The starting design was a 73-residue minibinder directed against a phosphoesterase from Bacillaceae.

Target sequence: MNILVISDSHGWTDQLKAIISRHEHEVDQVIHVGDSELPEHAPELAGVNVVAGNCDVFSSFPNELECQWEGTTAYIAHGHHHGVKQTLAKLIDRAKEKGARIAIYGHSHIARAEEQDGVILINPGSVRLPKQYPEGTYCCLTIGNEHVDINYWTTAGKKATDLDKHFTL

Starting design: MIKEIIEAFEDGSVYAFAINEKGDTAVLEYKDDEITMEINGETKDVPYPVEFFEDSEDAVLVFRVFIRHYLGQ

Predicted starting complex, target first:
């Protein structure tokens, strides 16, 4: 199962459309992890599962989502309510409450995938305002019964393989 | 055209001001774990609770969202 994960696009529209169009024939689901700064009915978000970030103050996107991928539970939240710039502890606790093996977050603008306390933690980075990477990023997840592959891309569509990660479920 | 001044201080507080060509104004003050947002002198609700602000950048981003919405950018 293949999932496109995008976050922190901060009002960009053409770039968001380009990313989705680039992968739409390859992925089963598209997720935006918050701070889109677009209205609920924006055509760029049609068919996209969206959570609210701290900058989505004039929209009514849900604050969190749960997904079932190949029998694996994923918890999805922007992370601004979890203090993710300081620690992942609250995000991990919330994911465990949901029985989630995977937690997807944004907010920090730092592209990173890691495992802590039995939770695979995935941040796709920021499309527009990257931190600790020279270019904006997003990622594609490949989820099977026993593995998760996270493949990073730059906003412009180049592979960012130095960020890629693989985890055993 | 929007003119703005944003000052972020070493203690993590923020003062931000913006004005457009019509004379509409926006003022944000983030200090002492409190936030106020005013548009044309009227206090606006900030639906992002201040206890979730982790740094001054969070306040600056909220200010820019408000000026885009109310001052037209």
């Amino acid at each position: 199962m293949n999932i496109l994960v995008i976050s922190d696009s901060h009002g960009w529209t053409d770039q968001l459309k380009a990313i989705i169009s680039r992968h739409e024939h390859e992925v089963d689901q598209v997720i935006h992890v918050g701070d889109s700064e677009l209205p609920e009915h924006a055509p760029e978000l049609a068919g996209v599962n969206v959570v609210a970030g701290n900058c989505d103050v004039f929209s009514s996107f849900p604050n969190e989502l749960e997904c079932q991928w190949e029998g694996t539970t994923a918890y999805i939240a922007h992370g601004h309510h979890h203090g993710v710039k300081q620690t992942l502890a609250k995000l991990i606790d919330r994911a465990k409450e949901k029985g989630a093996r995977i937690a997807i977050y944004g907010h920090s603008h730092i592209a990173r995938a890691e495992e802590q306390d039995g939770v695979i933690l995935i941040n796709p980075g920021s499309v527009r305002l990257p931190k600790q990477y020279p270019e904006g990023t997003y990622c594609c997840l490949t989820i099977g019964n026993e593995h998760v592959d996270i493949n990073y891309w730059t906003t412009a569509g180049k592979k960012a393989t130095d960020l890629d990660k693989h985890f055993t479920l | 055209m929007i003119k703005e001044i944003i000052e972020a201080f070493e203690d993590g507080s923020v003062y931000a001001f913006a004005i457009n060509e019509k004379g509409d104004t926006a003022v944000l003050e983030y200090k002492d774990d409190e936030i106020t947002m005013e548009i044309n002198g009227e206090t606006k609700d900030v639906p992002y609770p201040v206890e979730f602000f982790e740094d001054s950048e969070d306040a600056v981003l909220v200010f820019r969202v408000f000026i885009r919405h109310y001052l037209g950018q």

All structures and binding effects described here were computed, not measured.

The binder met the target through a loop and the following helix. Its acidic E54, D55, E57 and D58 gathered around target K85, with E57 also reaching target K131. In the loop, binder P47 lay against target V57, Y48 against target N54 and H80, and F52 against target H81. Along the helix, binder L61 and V65 touched target C55, and R68 paired with target E37. Binder V65, F66, H69 and Y70 surrounded target F58.

Each variant was made from the best design so far, termed the template. Mutations always refer to the binder.

## Variant 1: E54R

The E54R variant was expected to bind more weakly than the template. The loop glutamate had rested against target G83 and K85, hydrogen-bonding to target H107 and the backbone of K85 and Q86. The variant could not be placed reliably. Arginine presumably suited this site poorly, being unable to accept those hydrogen bonds and sharing the lysine's charge.

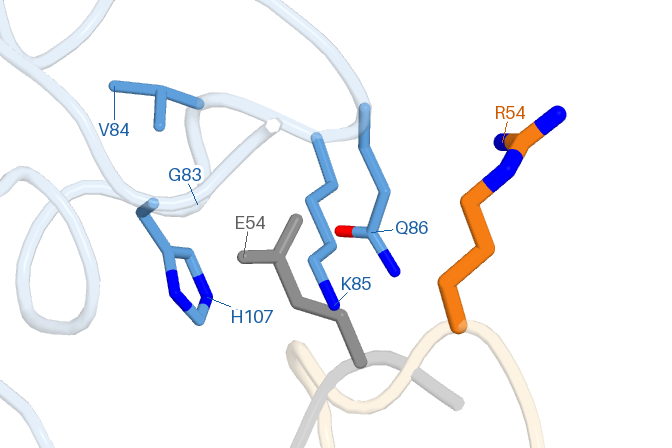
E54R near target G83, K85, Q86 and H107, with the old side chain in gray, the new one in orange and target residues in blue. Here and below, any dashes link polar atoms that lie close in one sampled model; a bond that most other predictions lack is treated as absent in the text.

## Variant 2: E54D

With E54D, predicted binding stayed about the same, and the template was retained. The shorter aspartate lost the backbone hydrogen bonds but kept the bond to target H107 and lay against target K85 and Q86. Binder L61 also gained contact with target H10. Keeping a carboxylate appeared to matter more than its exact reach.

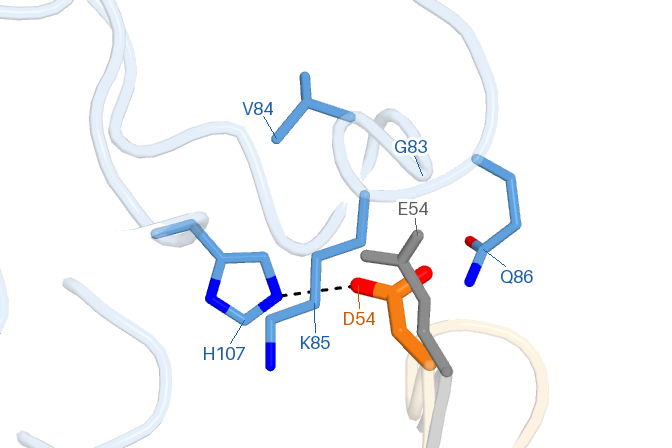
E54D beside target G83, K85, Q86 and H107.

## Variant 3: D58N and H69R

Together, D58N and H69R were predicted to strongly disfavor complex formation. In the template helix, D58 had formed a salt bridge with target K85, and H69 had touched target F58. No dependable binding geometry emerged. Both mutations made the binder more positive, but their effects could not be separated.

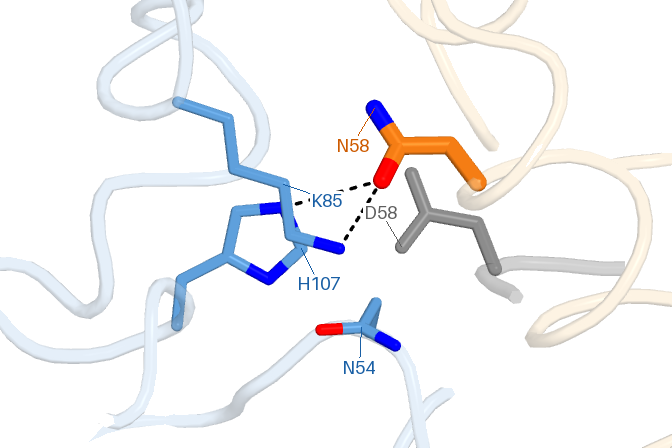
D58N with target N54, K85 and H107.

## Variant 4: F66L

Modelled engagement of the target intensified greatly with F66L, and this variant became the template. Leucine contacted target F58, as phenylalanine had. Binder P47 now met F58 too, and V65 reached target V57, while Y48 lost target H80. The smaller hydrophobic side chain may have let the helix settle better against this nonpolar target loop.

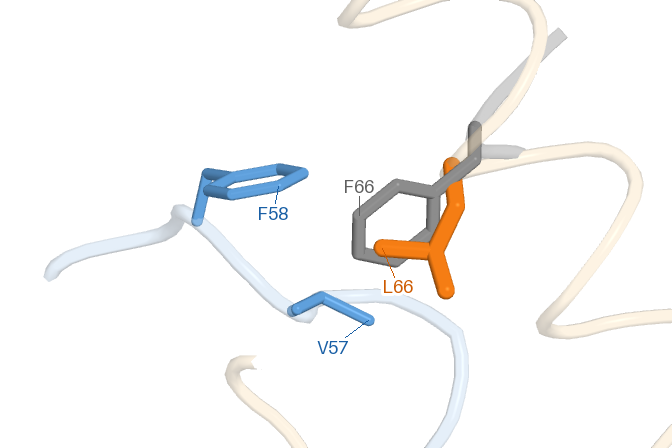
F66L next to target V57 and F58.

## Variant 5: D58N and L61M

The D58N/L61M variant was expected to bind far more weakly than the template. The salt bridge to target K85 became a hydrogen bond, while methionine kept the contact with target C55 and added H10. The binder loop also rearranged its contacts: F52 left target H81 for N54 and H107, and E54 lost its bond to the target K85 backbone. Loss of charge at position 58 was a plausible cause, although L61M could have contributed.

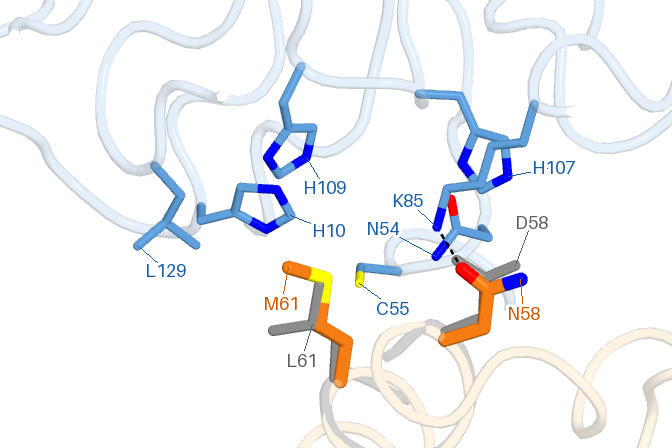
L61M and D58N among target H10, N54, C55, K85 and H107.

## Variant 6: E54D and D58K

When E54D and D58K were combined, computed binding fell sharply. Both original residues had engaged target K85, and the variant's position on the target was uncertain. Because E54D alone had been tolerated in the starting design, the likelier cause was D58K, which put a positive charge where the target lysine had found an acidic partner.

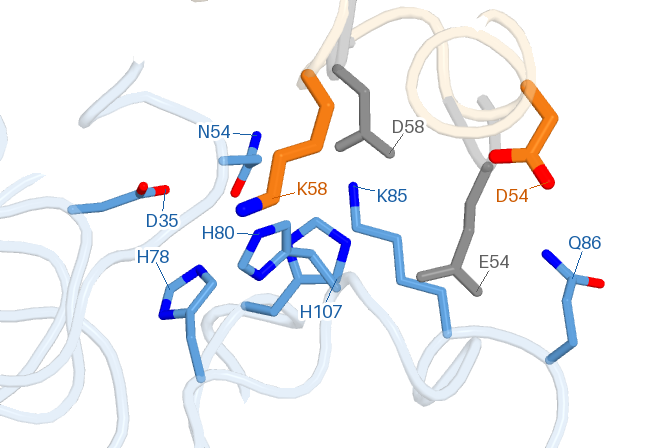
D58K and E54D laid onto the earlier design's pose, with target N54, H80, K85, Q86 and H107.

## Variant 7: F52Y and D58Y

In the predictions, F52Y with D58Y heavily disfavored complex formation. Binder F52 had leaned on target H81 and D58 had paired with target K85, but no trustworthy contacts could be assigned to either tyrosine. The result again fitted a need for an acid at position 58, without isolating it.

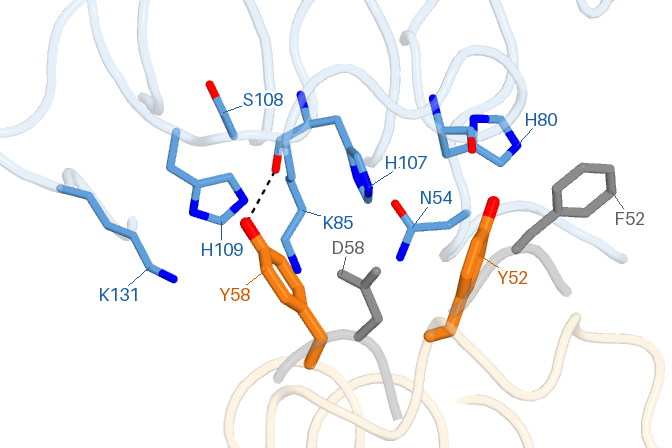
D58Y and F52Y near target N54, H80, K85 and H107.

## Variant 8: P47L and L61W

Predicted engagement by the P47L/L61W variant waned. The loop proline had touched target F58, whereas leucine found no lasting partner. Tryptophan extended the contacts of position 61 from target C55 to H10 and L129. The broader contact brought no net benefit, perhaps because the ring was too bulky or because proline had usefully stiffened the loop.

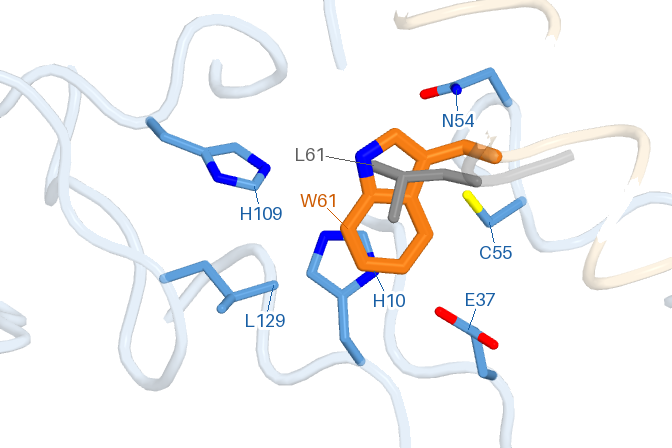
L61W among target H10, C55, H109 and L129.

## Variant 9: F52Y and F53M

The F52Y/F53M variant was expected to bind more tightly than the template, and both mutations were carried forward with F66L. Tyrosine preserved the contact with target H81, and position 53 made no steady target contact before or after. Binder R64 came close to the similarly charged target R128, so the contacts did not explain the gain. Neither mutation could be credited alone, but tolerance of F52Y here pointed to D58Y as the liability in variant 7.

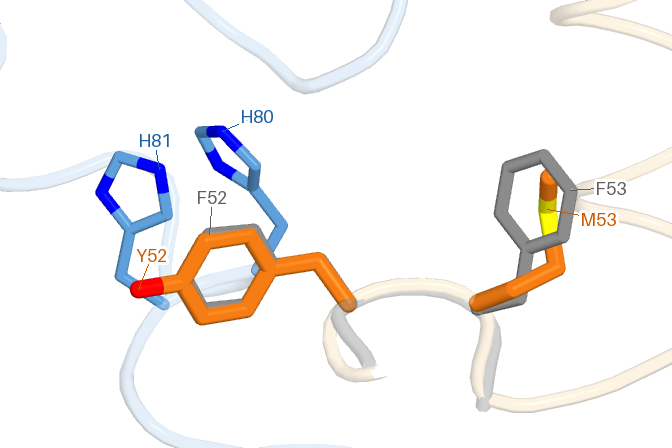
F52Y and F53M with target H80 and H81.

## Variant 10: D55R

On introducing D55R, predicted binding dropped steeply. The loop aspartate had lain against target K85 and formed a salt bridge with it, whereas the arginine variant adopted no well-defined orientation. Repulsion from target K85, and perhaps nearby K131, offered a reasonable explanation.

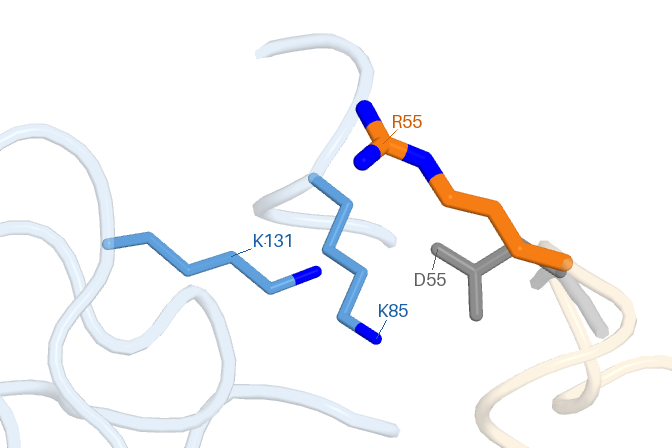
D55R beside target K85 and K131.

## Variant 11: L61A and L66E

L61A with L66E was computed to strongly disfavor complex formation. Where L61 had sat against target C55, alanine only grazed C55 and N54. Glutamate still reached target F58, but binder V65 lost target V57. Both the reduced hydrophobic bulk and the charge beside an aromatic ring could have been costly.

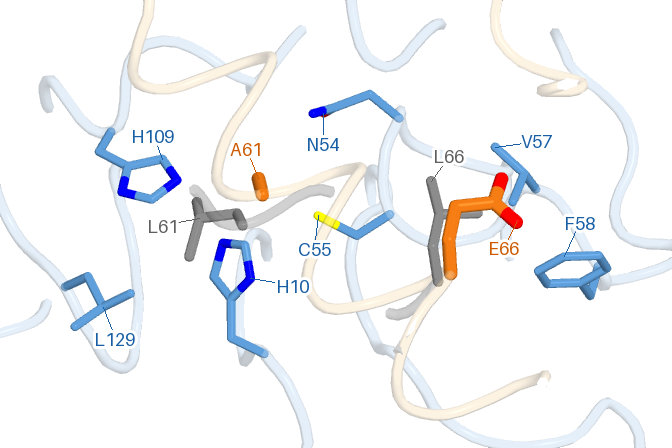
L61A and L66E with target N54, C55, V57 and F58.

## Variant 12: E54L and E57K

Modelled engagement waned markedly with E54L and E57K. Leucine could not reproduce the side-chain hydrogen bonds of binder E54, and lysine reversed the charge that had paired binder E57 with target K131. The complex could not be modelled with confidence, and either change might have been responsible.

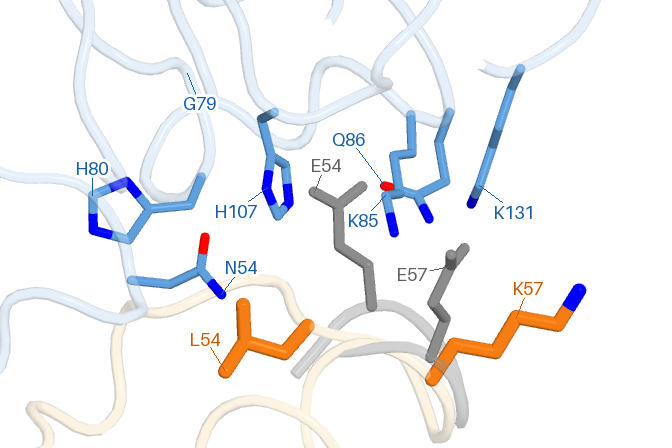
E54L and E57K near target K85, Q86, H107 and K131.

## Variant 13: P47L and L61F

Weaker binding than the template's was expected for P47L/L61F. Position 47 again lost target F58. Phenylalanine retained target C55 and added H10, H109 and L129, while binder V65 lost target V57. Since both aromatic replacements of L61 came with P47L, neither was shown to be harmful in itself.

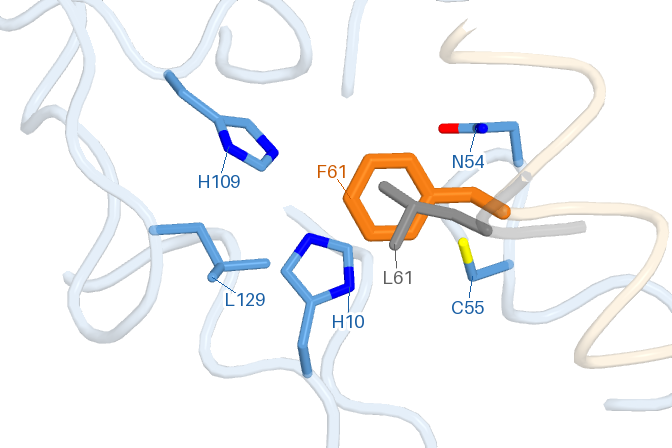
L61F among target H10, C55, H109 and L129.

## Variant 14: D55E and L66V

With D55E and L66V, computed binding went down substantially. Glutamate kept the salt bridge to target K85 and added one to K131. Valine still touched target F58, but neighboring binder V65 lost target C55 and V57. The shorter, beta-branched valine may have loosened the helix's fit, although a cost from D55E could not be excluded.

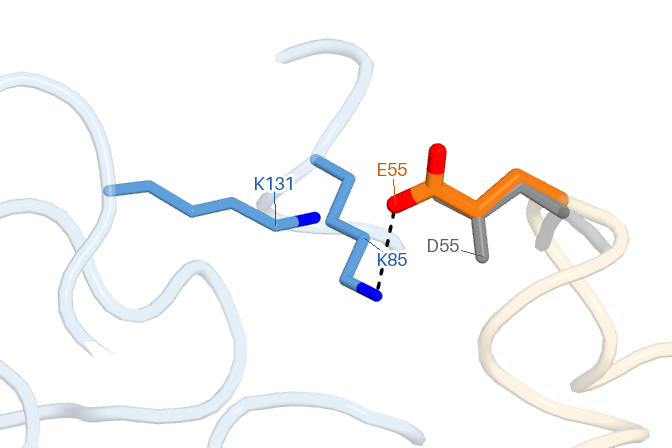
D55E with target K85 and K131.

## Variant 15: Y52N and H69Y

The Y52N/H69Y pair was predicted to disfavor complex formation by a wide margin. Asparagine replaced aromatic packing against target H81 with a hydrogen bond, while tyrosine at position 69 maintained contact with target F58. Losing the ring at position 52 was the more visible change, but added bulk at 69 might also have mattered.

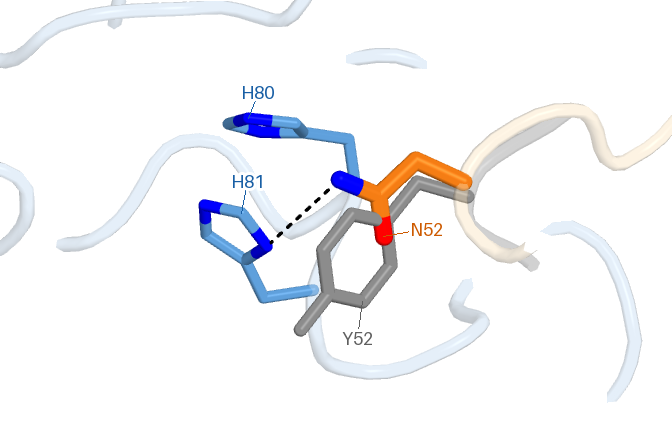
Y52N next to target H80 and H81.

## Variant 16: K44E

Predicted engagement persisted essentially unchanged with K44E, which was not adopted. Neither side chain at this loop position made sustained contact with the target, which probably explained why a charge reversal was tolerated.

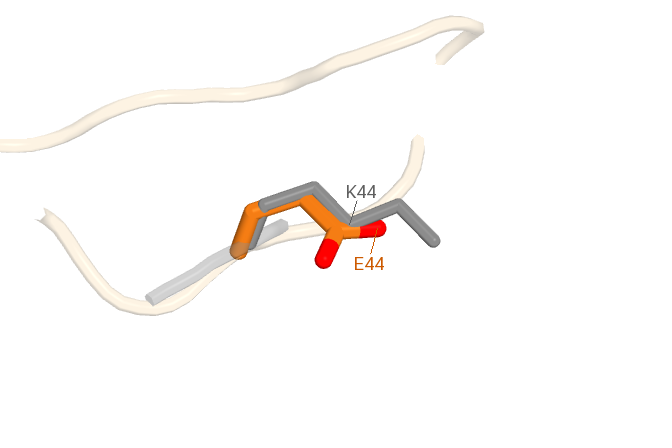
K44E, with no target residue close enough to be drawn.

## Variant 17: D24N and E54M

The D24N/E54M variant was expected to bind much more weakly than the template. Position 24, on a strand, had no stable target contact in either form. Methionine merely brushed target G83, K85, Q86 and H107, without the glutamate's hydrogen bonds. E54M was therefore the more probable cause, though it was not tested alone.

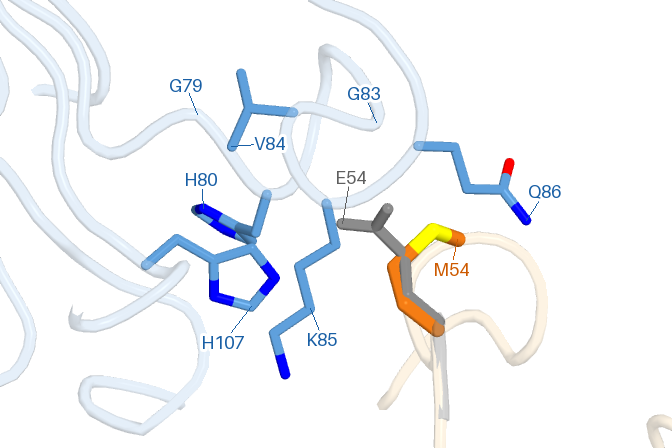
E54M near target G83, K85, Q86 and H107.

## Final design and target preferences

The best design was variant 9, carrying F52Y, F53M and F66L. Its interface was modelled with confidence, and its predicted binding was far better than that of the starting design.

Final design: MIKEIIEAFEDGSVYAFAINEKGDTAVLEYKDDEITMEINGETKDVPYPVEYMEDSEDAVLVFRVLIRHYLGQ

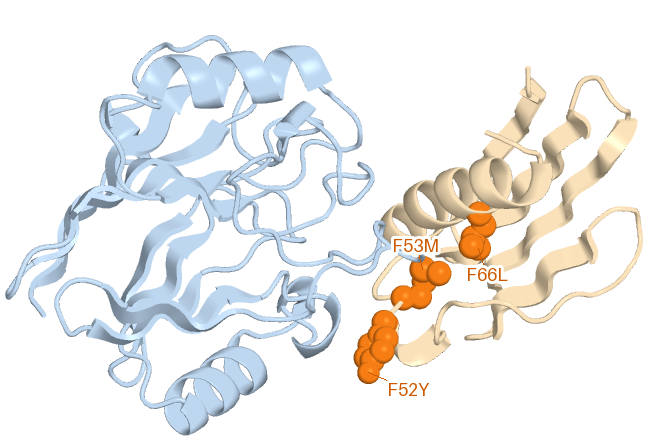
The whole final complex, with the target in pale blue, the binder in pale orange and the side chains that differ from the start as orange spheres.

The predictions favored an acidic binder surface facing target K85 and K131. This comprised a carboxylate at position 54 to hydrogen-bond with target H107, and acids at 55, 57 and 58 to pair with the lysines, although 57 and 58 were only changed alongside other positions. They also favored hydrophobic packing against target C55, V57 and F58, most clearly through leucine at binder position 66, accompanied by P47, L61, V65 and H69. An aromatic ring at binder position 52 appeared to suit target H81.

The changes to avoid, as modelled, were positive or neutral replacements within the acidic cluster and, less certainly, small or charged residues at positions 61 and 66 or loss of the proline at 47. Additional contacts alone did not ensure better predicted binding.